Designing an antibody Fv against a 4'-phosphopantetheinyl transferase domain

The binder covers a mostly helical surface of a 4'-phosphopantetheinyl transferase domain-containing protein from Bacillaceae. The site comprises a charged helix, the short loop after it, and a neighboring patch of largely hydrophobic side chains.

Target sequence: MKVFGLGVDIVDRERVERLTCKGSITCFIEKWLSTDERKYLETTTNKVELFSIIFSIKEAFIKASSGHVKLKDIKKIRVVMSEGAYSVSYDDFLKNKHCWITTNVFPNYTISSVTIVII

Starting Fv: VH: QITLKESGPTLVKPTQTLTLTCTVSGFSLTEYHVHWIRQPPGKALEWLGVIFTSGGAEYNAAFMSRLTITKDNSKNQVVLTMNNMDPVDTATYYCARTGILGPLLDYWGQGTLVTVSS VL: DIQMTQSPSSLSASVGDRVTITCKASQDISNNLAWYQQKPGKAPKLLIYDAKKRYTGVPDRFSGSGYGTDFTFTISSLQPEDIATYFCQQMLDLPFTFGQGTKLEIK

Predicted starting complex, target first:
């Protein structure tokens, strides 16, 4: 087992609030979020927190990919919530790899770390 | 039933400080942002600022030196404070809400006319 | 700040007429435009958002179109209860900015 990459990202709550109060949110949802992530948004009451979690995981994953995954492909990064944990799906690149994800939510920011290992 | 209602003085003298309260019902200040918007007589609406669900605020740059927006989630109240009032600040003042997702000002208060004169 | 210019400033029409109001933005705002109805002494009511989407409960005689800088609001068949001032708002960025309004009267 070998570490392929590590990424950490911090998302400021105020940044998310400014994003979500602007008209570009519709375009953002269509460009950046998967169908499953949109469904999570429809069912959660804490949408700022959910956006913060999804953002920080996707950005941390891109960093951990060491240039193999670009920001333009962010919609293809599927954040999945199952059994109280987050995972990432991204076709082909993760075929022989596994992602370990840690997310911590604080009052003013969310921190996610993504570790990609080769199996 | 979703309501917003502005209250406060209707007459203010030049240089005085205006304080308006928006009291909300039918929704939580932890779930919706609240904006202050004013309309001078016969003129276009002017956006003054917003208080976010988190308690952070953003202000129109034209007013930010004399404008403060605060809230108390437990009292369902949002408070606008505007210093150094001038006759040009005579307007109907509205509070209105947007959801966390999207910029839609879907519910507005009835408005309160504030006249600034000697 | 994004400037919104609306025309005409006033309009007189008969019941059943098709009414058209235009709004121009000082920069590209894509589809980030809303239309409001405001009756005298009342708060604005949201009618149209994202340039062409009707808000919940809004009759289908109200419609919007446009993209970029040029936008149109239409009442397909004017009703007596439609007497009001109508105005646009850009919702792309803060500060939100509004058109000057069009006062609609029934002749």
């Amino acid at each position: 087992m070998k570490v392929f990459g590590l990424g950490v990202d911090i998302v400021d709550r105020e940044r998310v609030e400014r994003l979500t109060c602007k008209g570009s949110i519709t375009c953002f949802i269509e460009k950046w979020l998967s169908t499953d992530e949109r469904k999570y948004l429809e069912t959660t009451t804490n949408k700022v927190e959910l956006f913060s979690i999804i953002f920080s995981i996707k950005e941390a994953f891109i960093k951990a990919s060491s240039g193999h995954v670009k920001l333009k492909d962010i919609k293809k990064i599927r954040v999945v919530m199952s059994e109280g944990a987050y995972s990432v799906s991204y076709d082909d690149f993760l075929k022989n790899k596994h992602c370990w994800i840690t997310t911590n939510v604080f009052p003013n920011y969310t921190i996610s770390s993504v570790t990609i290992v080769i199996i | 039933q979703i309501t917003l209602k502005e209250s406060g003085p209707t007459l203010v003298k030049p240089t005085q400080t205006l304080t308006l309260t928006c009291t909300v019902s039918g929704f939580s200040l932890t779930e919706y942002h609240v904006h202050w918007i004013r309309q001078p007589p016969g003129k276009a609406l002017e956006w003054l600022g917003v208080i976010f669900t988190s308690g952070g605020a953003e202000y129109n740059a034209a007013f930010m030196s004399r404008l403060t927006i605060t809230k108390d989630n437990s009292k369902n109240q949002v408070v606008l404070t505007m210093n150094n009032m001038d006759p040009v600040d005579t307007a109907t003042y509205y509070c209105a809400r947007t959801g966390i997702l999207g910029p839609l000002l879907d519910y507005w208060g009835q408005g309160t006319l504030v006249t600034v004169s000697s | 700040d994004i400037q919104m210019t609306q025309s005409p400033s006033s309009l007189s029409a008969s019941v059943g007429d098709r009414v058209t109001i235009t709004c121009k933005a000082s920069q590209d705002i894509s589809n980030n435009l809303a239309w409001y109805q405001q009756k005298p002494g009342k708060a604005p009511k949201l009618l149209i958002y994202d340039a062409k989407k009707r808000y919940t409960g809004v009759p289908d005689r109200f419609s919007g179109s446009g993209y970029g800088t040029d936008f149109t609001f239409t009442i397909s068949s004017l009703q007596p209860e439609d007497i009001a001032t109508y105005f646009c708002q850009q919702m792309l960025d803060l500060p939100f900015t509004f058109g000057q309004g069009t006062k609609l009267e029934i002749k």

Binder residues are marked HC (heavy chain) or LC (light chain), and unmarked residues belong to the target; numbering is sequential along each chain. Initially, HC CDR2 meets the helix around Glu17, HC CDR3 reaches toward Ile29 and Lys47, and the LC lies against the loop at Lys22 and Gly23. All structures and changes in binding described here are computed, not measured. Each mutant is built on, and compared with, the best design so far, called the incumbent.

1. HC F52H + HC L101S is predicted to be deleterious. HC His52 keeps the phenylalanine's contacts with Glu17 and Cys21 but loses Arg18. HC Leu101 rests against Ile25, Ile29, Lys47 and Phe51, whereas serine only grazes Lys47. Lost hydrophobic packing is a plausible cause, though neither substitution is tested alone.

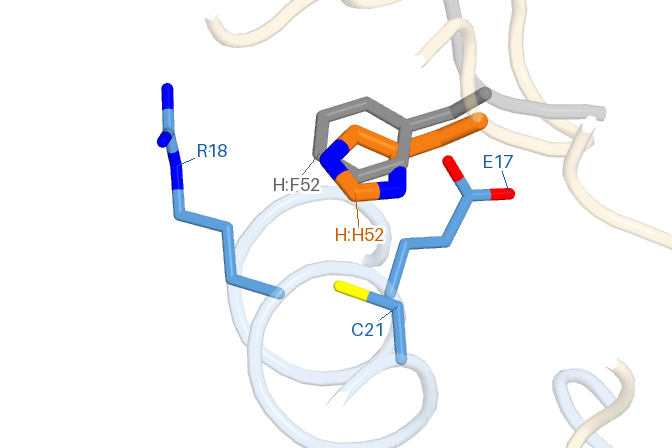
HC F52H beside Glu17, Arg18 and Cys21, with the old side chain gray, the new one orange and target residues blue. Dashes in these pictures mark polar contacts in a single prediction; the description keeps to bonds found in a majority of the models.

2. HC S54R + HC I100Y underperforms in silico. HC Arg54 gives up serine's side-chain hydrogen bond to Glu17 and brings positive charge near Arg13. HC Tyr100 retains Lys47 but loses isoleucine's Val48 contact and backbone hydrogen bond to Thr20. Either change could be responsible.

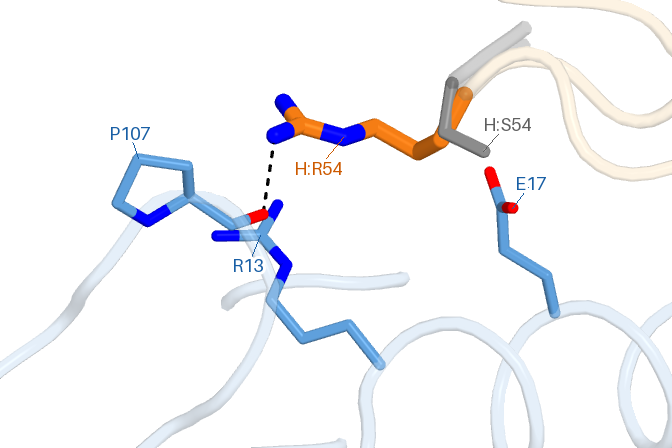
HC S54R with Arg13, Glu17 and Pro107.

3. LC F96Y is predicted to boost binding and is carried forward. Phenylalanine hardly reaches Cys21, while tyrosine's added hydroxyl hydrogen-bonds to its backbone. This bond may outweigh the accompanying losses, which include HC CDR3 backbone bonds to Thr20; HC His33 also gains a hydrogen bond to that threonine.

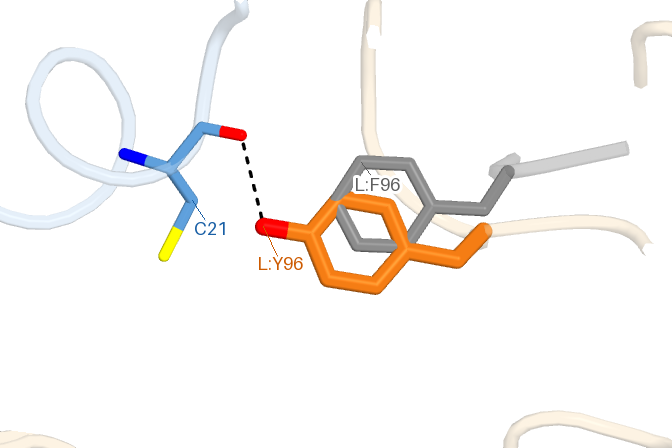
LC F96Y next to Cys21.

4. HC G56R + LC N32F is computed to be favorable, and both substitutions join the incumbent. Where glycine has no lasting contact, HC Arg56 forms salt bridges with Glu14 and Glu17 and hydrogen-bonds to the Glu14 backbone. LC Phe32 extends asparagine's packing from Gly23 to Ser24. Charge pairing and broader loop coverage may both contribute.

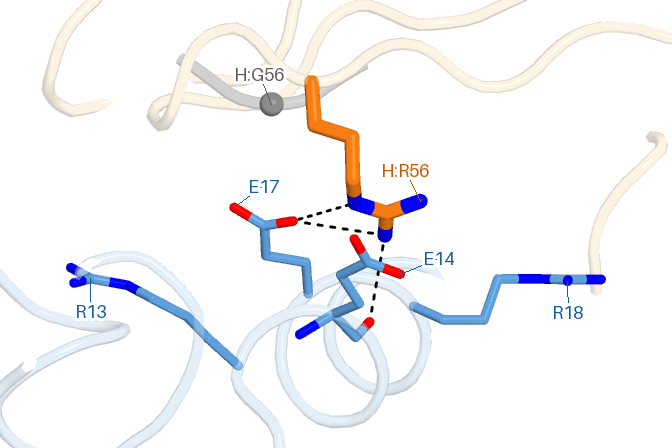
HC G56R among Arg13, Glu14, Glu17 and Arg18.

5. LC M91V is predicted to be neutral, so methionine stays. Both residues make the same backbone-to-backbone hydrogen bond with Gly23, which probably explains the tolerance for a different side chain.

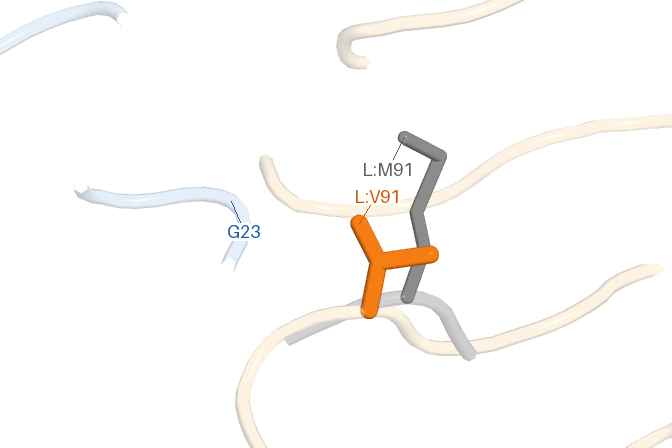
LC M91V beside Gly23.

6. HC F52W makes the Fv less likely to bind, by the model. The larger ring keeps Glu17 and reaches Glu14 and Arg18, but leaves Cys21, and HC Arg56 loses its salt bridge to Glu17. Extra bulk seems to disturb a neighbor's interaction.

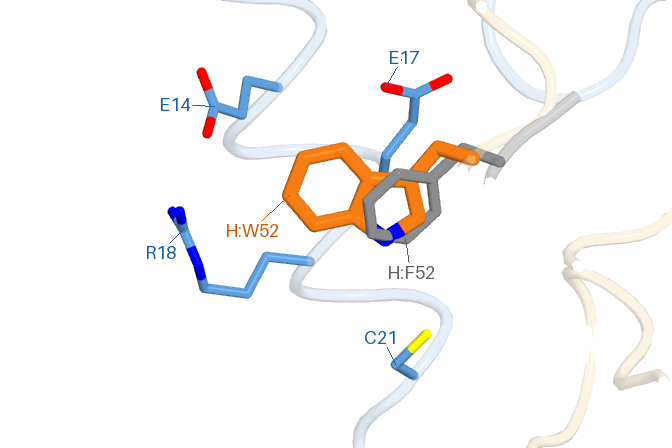
HC F52W with Glu14, Glu17, Arg18 and Cys21.

7. HC H33Y outperforms the incumbent in silico and replaces it. Tyrosine preserves histidine's hydrogen bond to Thr20 and adds packing against Thr20 and Cys21, while LC Asp93 regains a salt bridge to Lys22. The benefit may come from the ring's fit, from adjustments nearby, or both.

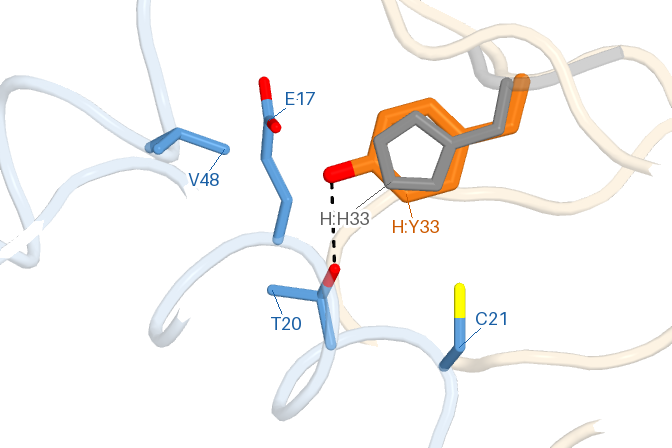
HC H33Y among Glu17, Thr20, Cys21 and Val48.

8. LC D93Y leaves predicted binding about the same and is not kept. Tyrosine still lies against Lys22 but cannot form aspartate's salt bridge, suggesting that this charge pair adds little.

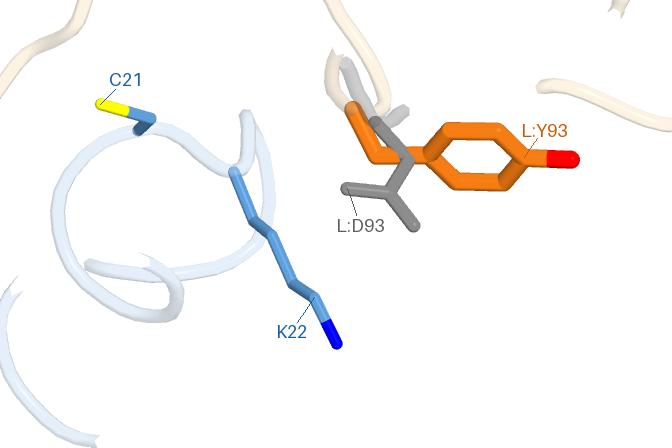
LC D93Y near Cys21 and Lys22.

9. HC T30W is computed to be neutral, and threonine remains. Either residue merely brushes Thr45, so the much larger side chain finds no new surface to cover.

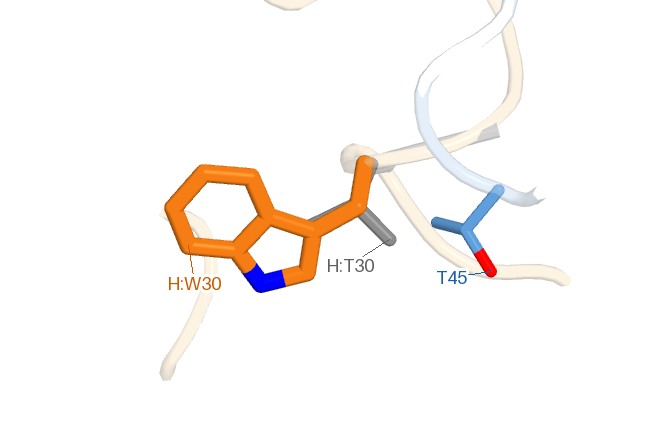
HC T30W beside Thr45.

10. For HC E58D, the prediction is neutral and the incumbent stands. The shorter aspartate loses glutamate's packing against Arg18 but holds the salt bridge, so chain length appears to matter little.

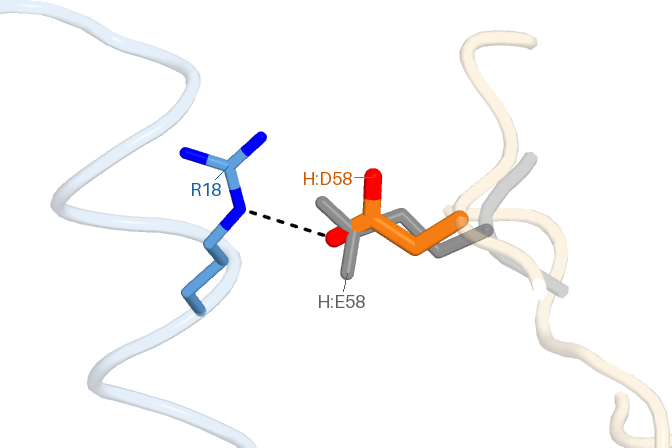
HC E58D next to Arg18.

11. HC Y33N performs on a par with the incumbent in silico and is not adopted. Asparagine keeps the Thr20 hydrogen bond without tyrosine's packing, so a ring is not essential. New contacts from LC Asp93 and LC Leu94 to Arg18 may compensate. The hydrogen bond alone cannot explain the preferences here, since histidine makes it too.

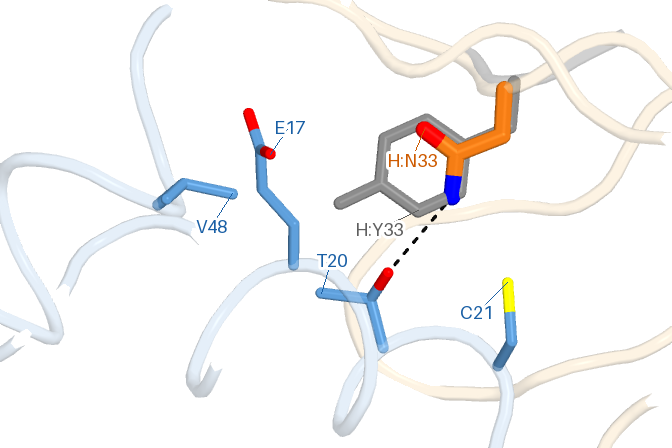
HC Y33N with Glu17, Thr20, Cys21 and Val48.

12. LC D93T is predicted to be neutral, leaving aspartate in place. Threonine loses the salt bridge and nearly all contact with Lys22. As with tyrosine at this position, the lysine interaction looks dispensable.

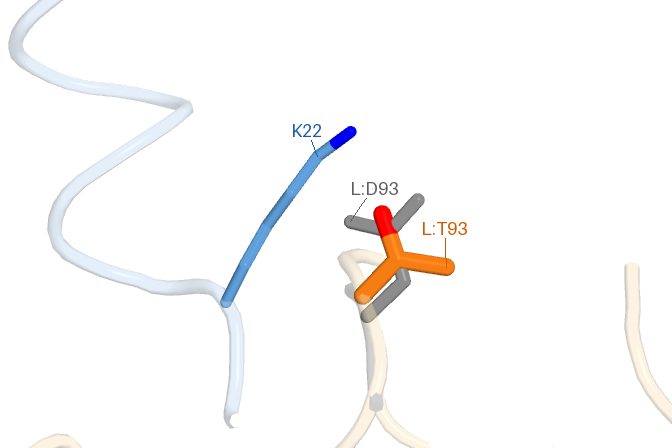
LC D93T near Lys22.

13. With LC L92E, binding is about as likely as before, by the model, and leucine is retained. The hydrogen bond to Gly23 joins two backbones and survives the change from a hydrophobic to an acidic side chain.

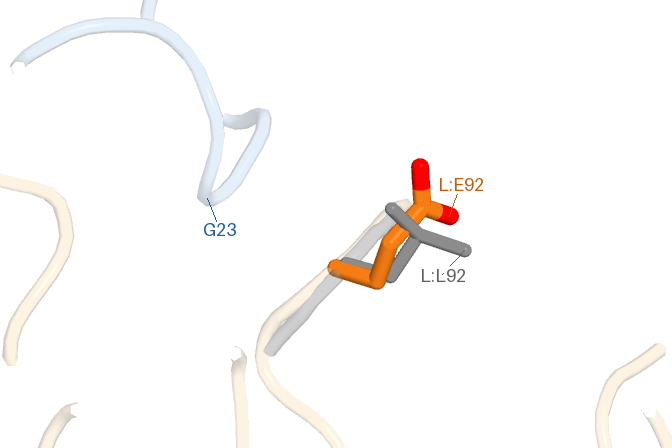
LC L92E beside Gly23.

14. HC Y33H + LC F32Y is predicted to diminish binding. HC His33 still bonds to Thr20 but loses the packing against Thr20 and Cys21, whereas LC Tyr32 covers Gly23 and Ser24 as phenylalanine does. Reversing mutant 7 is the likelier cause, though the LC substitution may contribute.

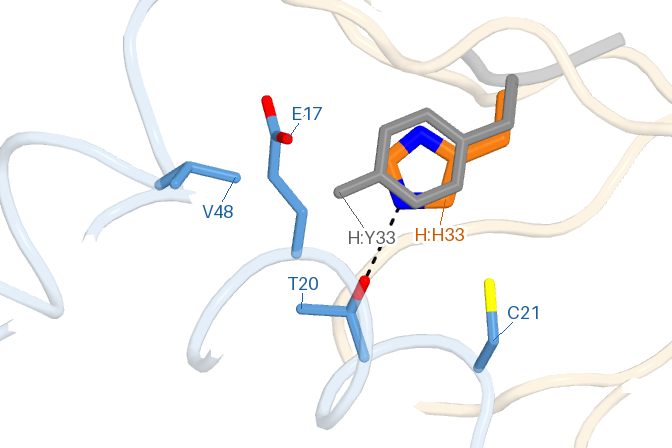
HC Y33H among Glu17, Thr20, Cys21 and Val48.

15. HC I100F + LC F32N is computed to be unfavorable. HC Phe100 adds Leu41, Val48 and Phe51 to isoleucine's contacts with Thr20 and Lys47, but neighboring HC Leu101 loses Leu41 and Lys47. LC Asn32 gives up Ser24. Competition within HC CDR3 or reduced loop coverage may outweigh the ring's new packing.

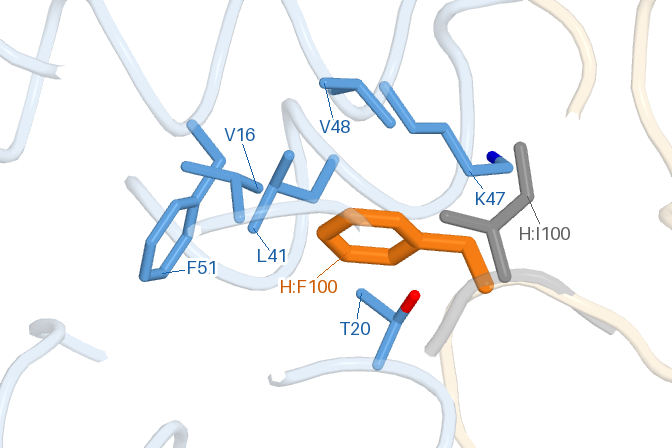
HC I100F with Val16, Thr20, Leu41, Lys47, Val48 and Phe51.

16. HC F52K + HC R56N is predicted to be strongly deleterious. HC Lys52 touches Glu17 but lacks phenylalanine's contact with Cys21. HC Asn56 hydrogen-bonds to Glu14 but cannot replace arginine's salt bridge to Glu17. Removing aromatic packing and charge pairing from the same helix may explain the large effect.

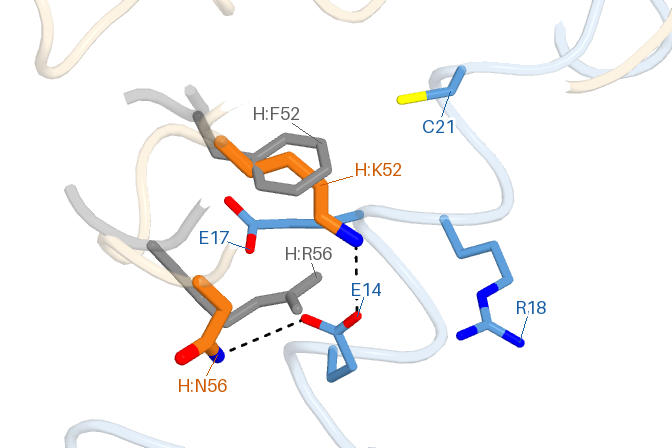
HC F52K + HC R56N beside Glu14, Glu17, Arg18 and Cys21.

17. HC P103S + LC L92Y is computed to be neutral, and neither is carried forward. Serine contacts Cys21 as proline does, and LC Tyr92 preserves the backbone bond to Gly23. The salt bridge from LC Asp93 to Lys22 disappears, again at no evident cost.

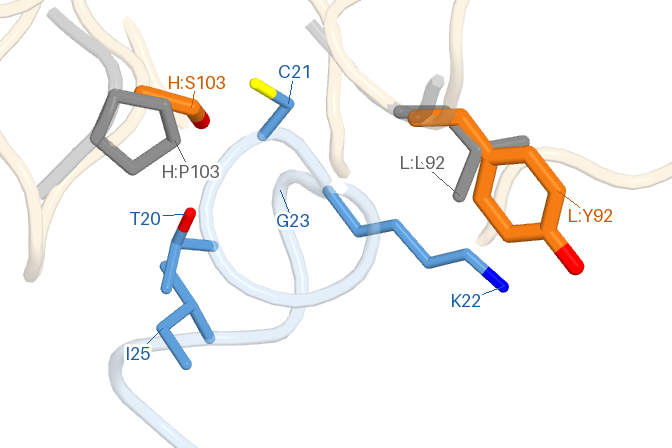
HC P103S + LC L92Y with Thr20, Cys21, Lys22, Gly23 and Ile25.

The best design overall is mutant 7, which carries HC H33Y + HC G56R + LC N32F + LC F96Y. It is predicted to bind far better than the starting Fv, and its interface is modelled with confidence.

Final Fv: VH: QITLKESGPTLVKPTQTLTLTCTVSGFSLTEYYVHWIRQPPGKALEWLGVIFTSGRAEYNAAFMSRLTITKDNSKNQVVLTMNNMDPVDTATYYCARTGILGPLLDYWGQGTLVTVSS VL: DIQMTQSPSSLSASVGDRVTITCKASQDISNFLAWYQQKPGKAPKLLIYDAKKRYTGVPDRFSGSGYGTDFTFTISSLQPEDIATYFCQQMLDLPYTFGQGTKLEIK

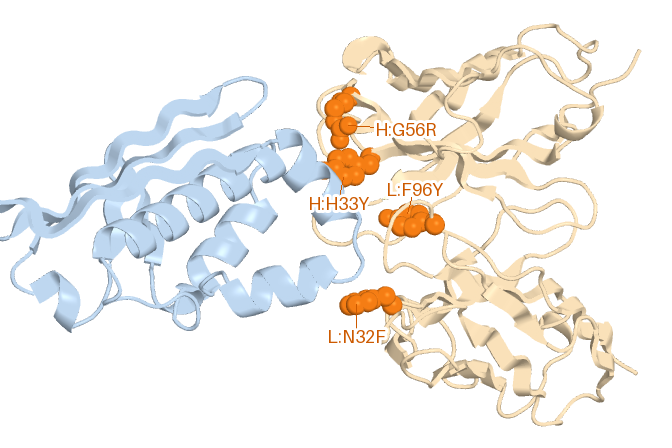
The final complex, with the target pale blue, the binder pale orange and side chains that differ from the start as orange spheres.

Along the charged helix, the predictions favor phenylalanine at HC 52 against Glu17 and Cys21, a small hydrogen-bonding serine at HC 54, and arginine at HC 56 facing Glu14 and Glu17. Around Thr20 and Cys21, single substitutions support tyrosine at LC 96 and tyrosine or asparagine at HC 33. The favored design also places aliphatic side chains at HC 100 and 101 and phenylalanine at LC 32, although these, like HC 54 and 56, are tested only in pairs.

LC 91 and 92 hold Gly23 through their backbones and tolerate the side chains tried, as do LC 93 and HC 30; either acid serves at HC 58. The predictions argue against tryptophan at HC 52 and histidine at HC 33, and especially against giving up the HC 52 ring and HC 56 charge together. More tentatively, they disfavor positive charge at HC 54 beside Arg13, aromatic bulk at HC 100, and a small polar residue at HC 101.